Researcher: This site on the human tyrosine phosphatase PTPN20 is mostly loops, with hydrophobic side chains lying among charged ones. A binder has to cover the greasy parts without leaving buried polar groups unpaired. Our candidate is a nanobody.

The target sequence: IMQEFMALELKNLPGEFNSGNQPSNREKNRYRDILPYDSTRVPLGKSKDYINASYIRIVNCGEEYFYIATQGPLLSTIDDFWQMVLENNSNVIAMITREIEGGIIKCYHYWPISLKKPLELKHFRVFLENYQILQYFIIRMFQVVEKSTGTSHSVKQLQFTKWPDHGTPASADSFIKYIRYARKSHLTGPMVVHCSAGIGRTGVFLCVDVVFCAIVKNCSFNIMDIVAQMREQRSGMVQTKEQYHFCYDIVLEV

The starting nanobody: QVQLQESGGGLVQPGGSLRLSCAASGFTFSDYAMSWVRQAPGEGREWVSSISSSGGSTYYADSVKGRFTIARDNVKNTLYLLMDSLKSDDTAVYYCAKEGLYLEYGDYSPLEGYFDYWGQGTQVTVSS

Modeller: Every structure and binding outcome here is a computer prediction, not a measurement. Numbering runs sequentially along each chain and follows no antibody scheme. Each variant is built on the best design so far, the incumbent, and compared with it.

Researcher: The starting binder has no reliable pose, so its CDR2 residue Y59 has no assignable contacts. Is Y59L neutral for binding?

Modeller: Yes, the prediction is equally poor. There is still no credible pose to interpret, and the start remains the incumbent.

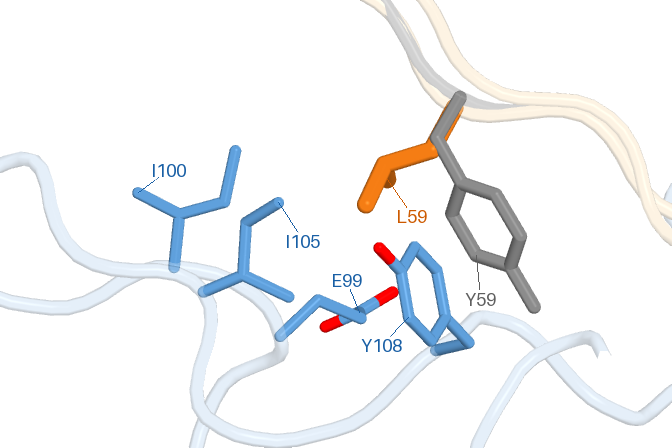
Y59L near target E99, I100, I105 and Y108, with the old binder overlaid on the new pose, the old side chain gray, the new one orange and target residues blue. In every panel, a dashed line is a polar contact in that particular model; the discussion ignores those that don't recur across predictions.

Researcher: S52, also in CDR2, likewise has no defined partners. Would you tag S52Y better, worse or a tie?

Modeller: Better, by a large predicted margin, and it becomes the incumbent. Y52 lies against target I105, Y108 and H109 and hydrogen-bonds to the backbone of C107. The ring probably anchors the binder by covering surface that serine cannot reach.

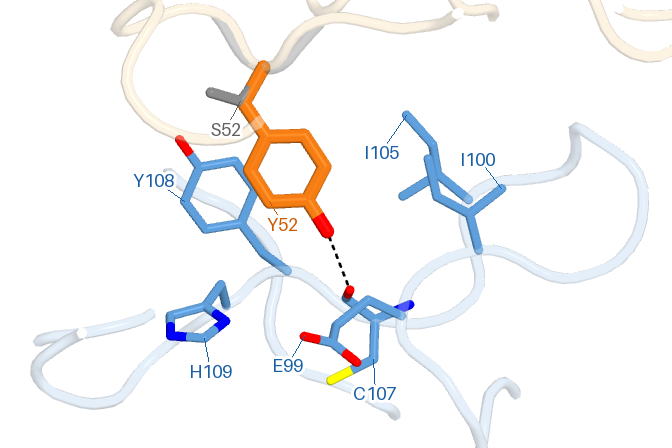
S52Y among target I105, C107, Y108 and H109, with the old binder overlaid on the new pose.

Researcher: Nearby, binder S57 only grazes target H109 and I113. Is S57Y worth making?

Modeller: Not for binding, as little change is expected. Y57 rests against both residues, but the added contact brings no evident benefit here. The incumbent stays.

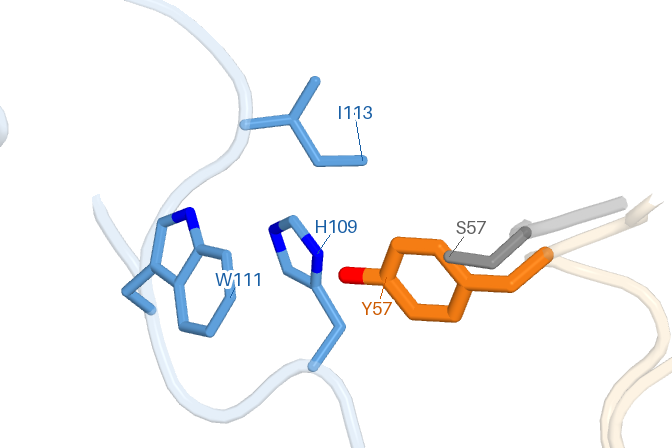
S57Y beside target H109, W111 and I113.

Researcher: Take Y52S, Y102H and G106S together. Y52 contacts the patch around target Y108. In CDR3, Y102 leans on target R26 and G106 has no steady partner. Is binding lower or higher afterwards?

Modeller: Far lower, by prediction, so the variant is dropped. The binder no longer has a dependable pose. Losing the Y52 anchor is the likely cause, though this variant cannot separate the three substitutions.

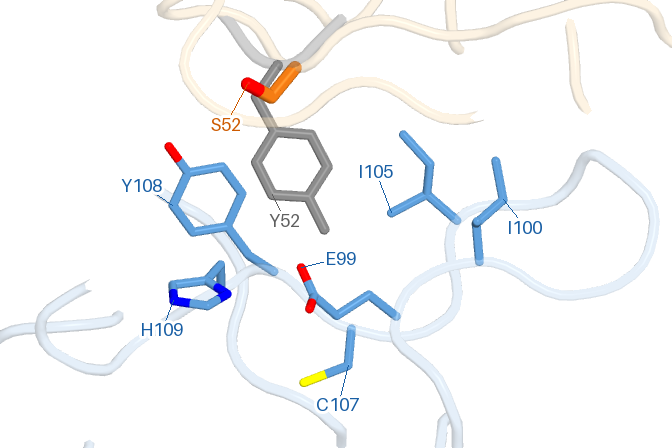
Y52S near target I105, C107, Y108 and H109.

Researcher: CDR3 residue Y114 sits against target I104 and I105 and hydrogen-bonds to the I105 backbone. Would you expect Y114F to destabilise the complex?

Modeller: Yes, severely in the prediction, so Y114 stays. F114 keeps target I104 but loses I105 and the hydrogen bond. Binder L111 also leaves I104, and CDR2 contacts rearrange. Since phenylalanine lacks only the hydroxyl, that group probably holds this target loop in register.

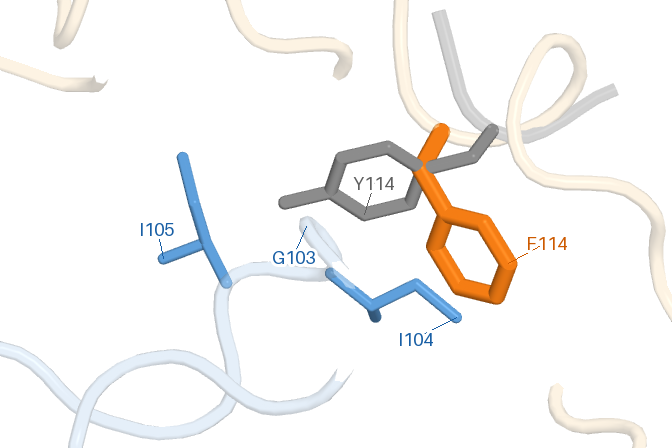
Y114F beside target G103, I104 and I105.

Researcher: Does Y102H alone, replacing the ring that leans on target R26, strengthen the binder's hold?

Modeller: No, predicted binding stays roughly where it is, and the incumbent stands. H102 just brushes target R26 and R32. Binder L111 loses target I104, while binder L103 gains target Y31. The tyrosine seems to contribute little.

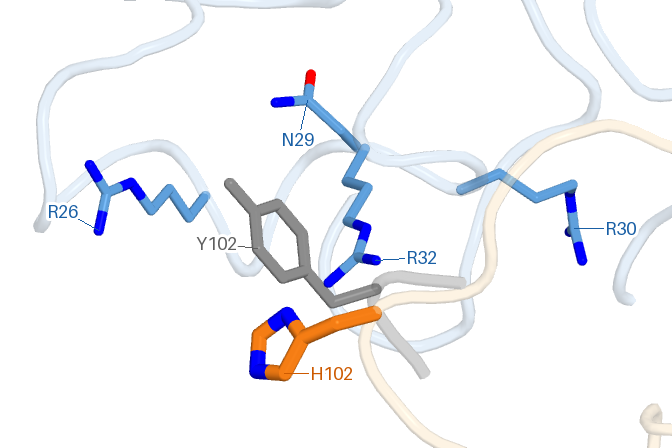
Y102H near target R26, N29, R30 and R32.

Researcher: Y52S with Y102T removes the rings facing target Y108 and R26, respectively. Is that neutral?

Modeller: No, it is predicted to be highly detrimental and is discarded. No trustworthy pose remains. Both variants that lose the pose share Y52S, which suggests this incumbent depends on Y52, although Y102T is not tested alone.

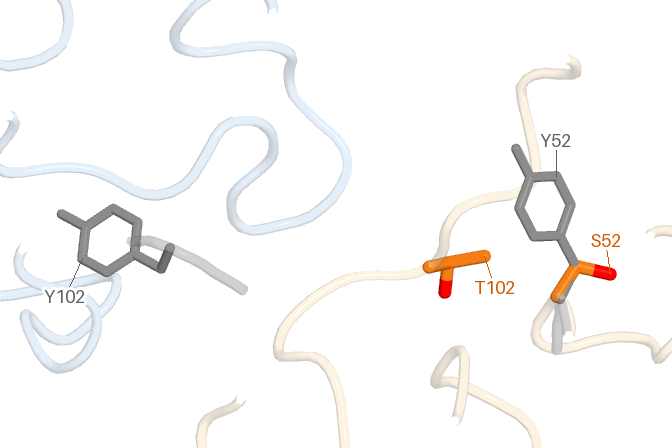
Y52S and Y102T, with the old binder overlaid on the new pose and no target residue close enough to draw.

Researcher: In CDR2, S50 skims target I100 and G103, and S57 skims target H109 and I113. Is S50V plus S57Y better, worse or a tie?

Modeller: Slightly better in predicted binding, and both are carried forward. V50 meets target I100, while Y57 covers target H109 and I113 and hydrogen-bonds to the W111 backbone. Because S57Y alone ties, valine's hydrophobic contact may supply the small gain, perhaps in concert with Y57.

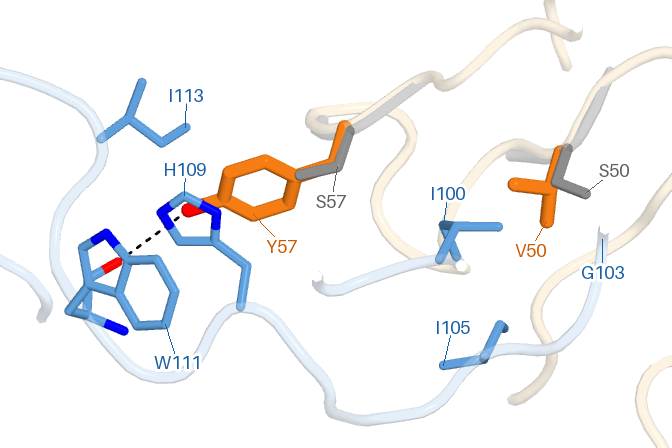
S57Y and S50V with target I100, G103, H109, W111 and I113.

Researcher: I'm considering D31R in CDR1, where the aspartate makes marginal contact with target L75. Is it worthwhile?

Modeller: Not for binding; no real change is expected, so it is left out. R31 finds no lasting partner. The binder's Y102 backbone gains a hydrogen bond to target R32, but bonds to target C107 and E99 disappear, as does packing against R26. These shifts may offset each other.

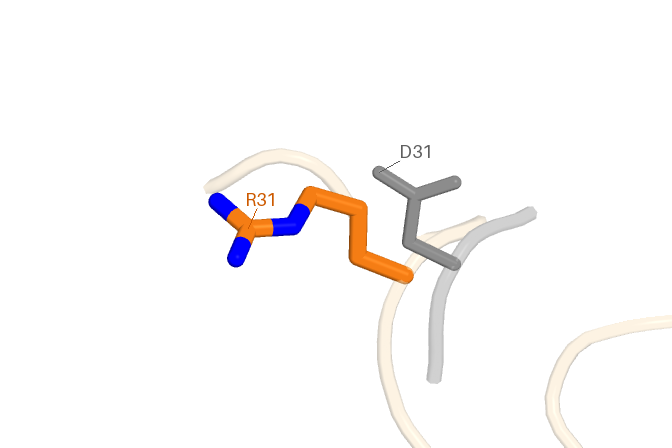
D31R, with no target residue close enough to draw.

Researcher: Now combine D31R, V50S, Y52S and L101S. D31 grazes target L75, V50 meets target I100, and Y52 engages target C107, Y108 and H109. L101, in CDR3, has no stable contact. Does binding go down or up?

Modeller: Up, in the prediction, and this becomes the incumbent. R31 and S101 have no steady partners, S50 only skims the target, and S52 touches target Y108. Binder Y57 trades target I113 for L75 and hydrogen-bonds to the H109 backbone, while binder Y59 gains target I105.

So Y52 is dispensable in this setting. Perhaps Y57, absent from the earlier Y52S variants, takes over as the anchor. No single substitution can be credited, and the contacts do not explain what R31 or S101 might add.

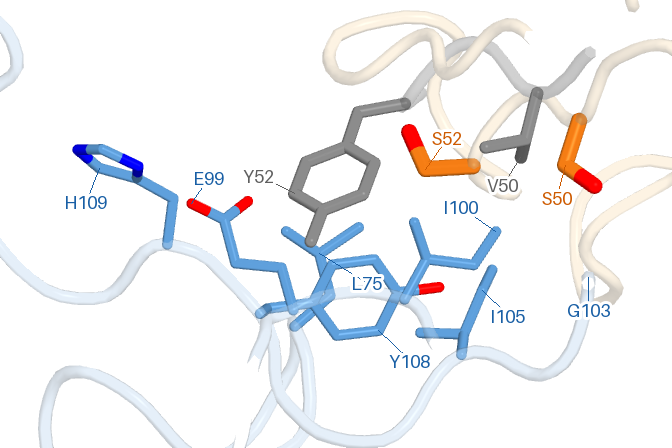
Y52S and V50S with target L75, I100, G103, I105, Y108 and H109.

Researcher: In CDR3, Y102 now rests on target R32, G106 has no regular partner, and D107 brushes target H166. Would Y102H, G106D and D107S destabilise the complex?

Modeller: Yes, a large loss is predicted, and they are rejected. D106 reaches target C195 and hydrogen-bonds to the backbones of S196 and G200, while S107 makes only faint contacts. However, binder H102 loses target R32, Y105 loses target I199, and S109 loses its bond to target H166. Backbone amides attract carboxylates, so D106 may pull CDR3 out of a more favorable arrangement.

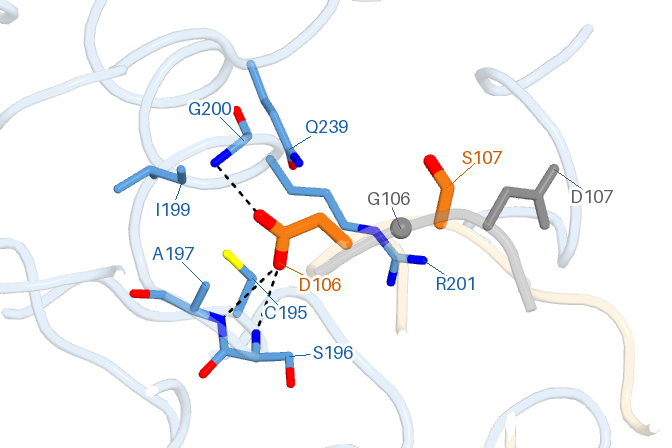
G106D and D107S near target C195, S196, I199 and G200, with the old binder overlaid on the new pose.

Researcher: With binder Y102 resting on target R32, does Y102H by itself tighten the hold?

Modeller: No, modelled binding is about the same, and Y102 stays. Histidine also lies against R32, so either flat ring apparently serves. That points to G106D, D107S or the combination as the source of the preceding loss.

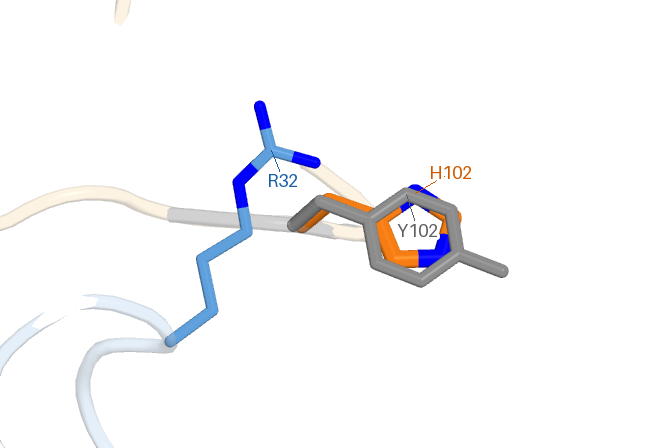
Y102H beside target R32.

Researcher: Consider Y102H, G106A and D107E, again replacing the ring on target R32, the unpartnered glycine and the aspartate near target H166. Is that neutral?

Modeller: Yes, neutral in the prediction, so the incumbent holds. H102 keeps target R32, A106 grazes target Q239, and E107 meets target T240. Packing shifts elsewhere, and binder S109 and Y114 lose their hydrogen bonds. The new contacts may compensate, which also suggests that the lost bond alone may not explain Y114F.

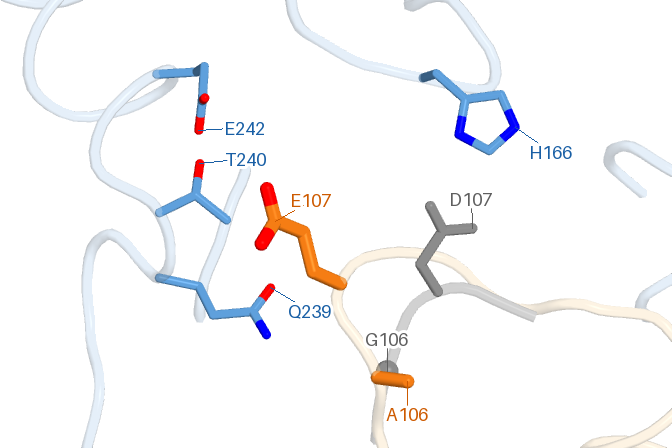
D107E and G106A near target H166, Q239, T240 and E242.

Researcher: Binder S52 touches target Y108, Y57 covers target L75, Y108 and H109 with a bond to the H109 backbone, and S109 in CDR3 hydrogen-bonds to target H166. How would you tag S52W, Y57F and S109Y together: better, worse or tie?

Modeller: Worse for predicted binding, so none is kept. W52 spreads over target I105, C107 and Y108, F57 lies on target H109 and I113, and Y109 meets target H166. Both hydrogen bonds vanish, and binder Y59 loses target I105. Extra bulk seems a poor exchange for those polar contacts, though the individual effects are unresolved.

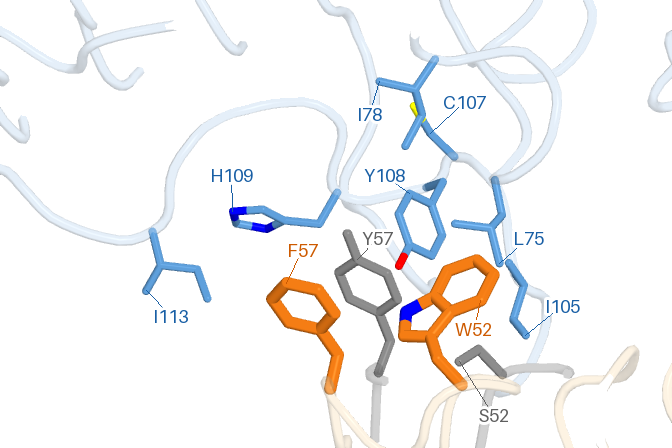
Y57F and S52W among target L75, I105, C107, Y108, H109 and I113.

Researcher: In CDR3, L103 pairs backbone to backbone with target R32. E104 forms a salt bridge with that arginine but sits near the like charge of target D33, and binder Y108 lies on target I104. Are L103E, E104H and Y108V worth making together?

Modeller: Probably not; binding is predicted to fall sharply, and the incumbent stays. H104 hydrogen-bonds to target D33, but the salt bridge is gone. The backbone pairing slips by one residue, joining binder Y102 to target R32 and binder E103 to target D33. V108 moves to target Y31, and contacts with target I199 and H166 are lost. The shifted loop probably costs more than relieving the charge repulsion returns.

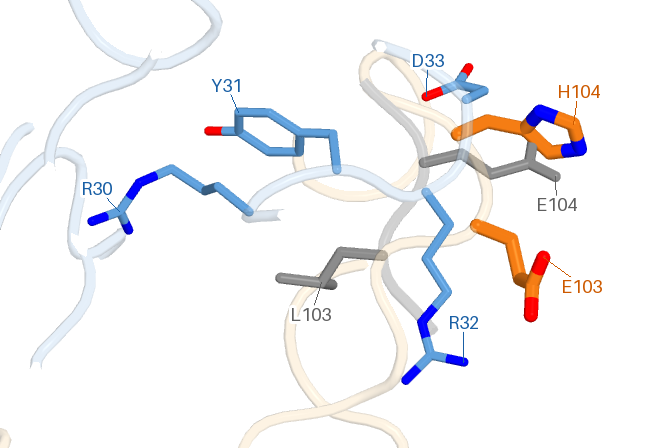
E104H and L103E beside target R30, Y31, R32 and D33.

Researcher: Which design is best overall?

Modeller: The incumbent produced by D31R, V50S, Y52S and L101S. Two of those are reversions, so it differs from the start only by D31R, S57Y and L101S. Its predicted binding is far better, and its interface is modelled with confidence.

Its sequence: QVQLQESGGGLVQPGGSLRLSCAASGFTFSRYAMSWVRQAPGEGREWVSSISSSGGYTYYADSVKGRFTIARDNVKNTLYLLMDSLKSDDTAVYYCAKEGSYLEYGDYSPLEGYFDYWGQGTQVTVSS

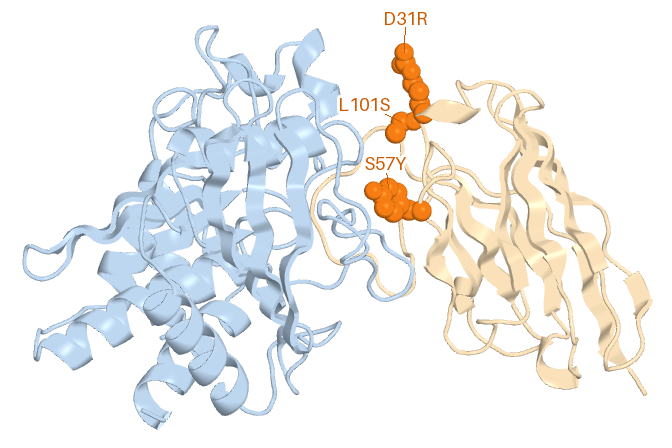
The final complex, with the target pale blue, the binder pale orange and side chains that differ from the start as orange spheres.

Researcher: What does this target want from a binder?

Modeller: In CDR2, the predictions favor a tyrosine that covers target Y108 and H109 and bonds to nearby backbone. Y52 or Y57 can play that part, depending on its neighbours. Alongside it, binder Y59 hydrogen-bonds to target E99 and joins framework W47 against target I100.

In CDR3, they favor keeping the L103 backbone and acidic E104 paired with target R32, and aromatic Y105 among target Y31, I34, A197, I199 and Q239. Small, polar S109 bonds to target H166, while binder Y108 and Y114 cover target I104. Position 102 accepts tyrosine or histidine.

The predictions argue against removing the Y114 hydroxyl or leaving both 52 and 57 as serine. They also disfavor the combinations that trade hydrogen bonds for aromatic bulk, push an aspartate toward target C195, or shift CDR3's backbone pairing.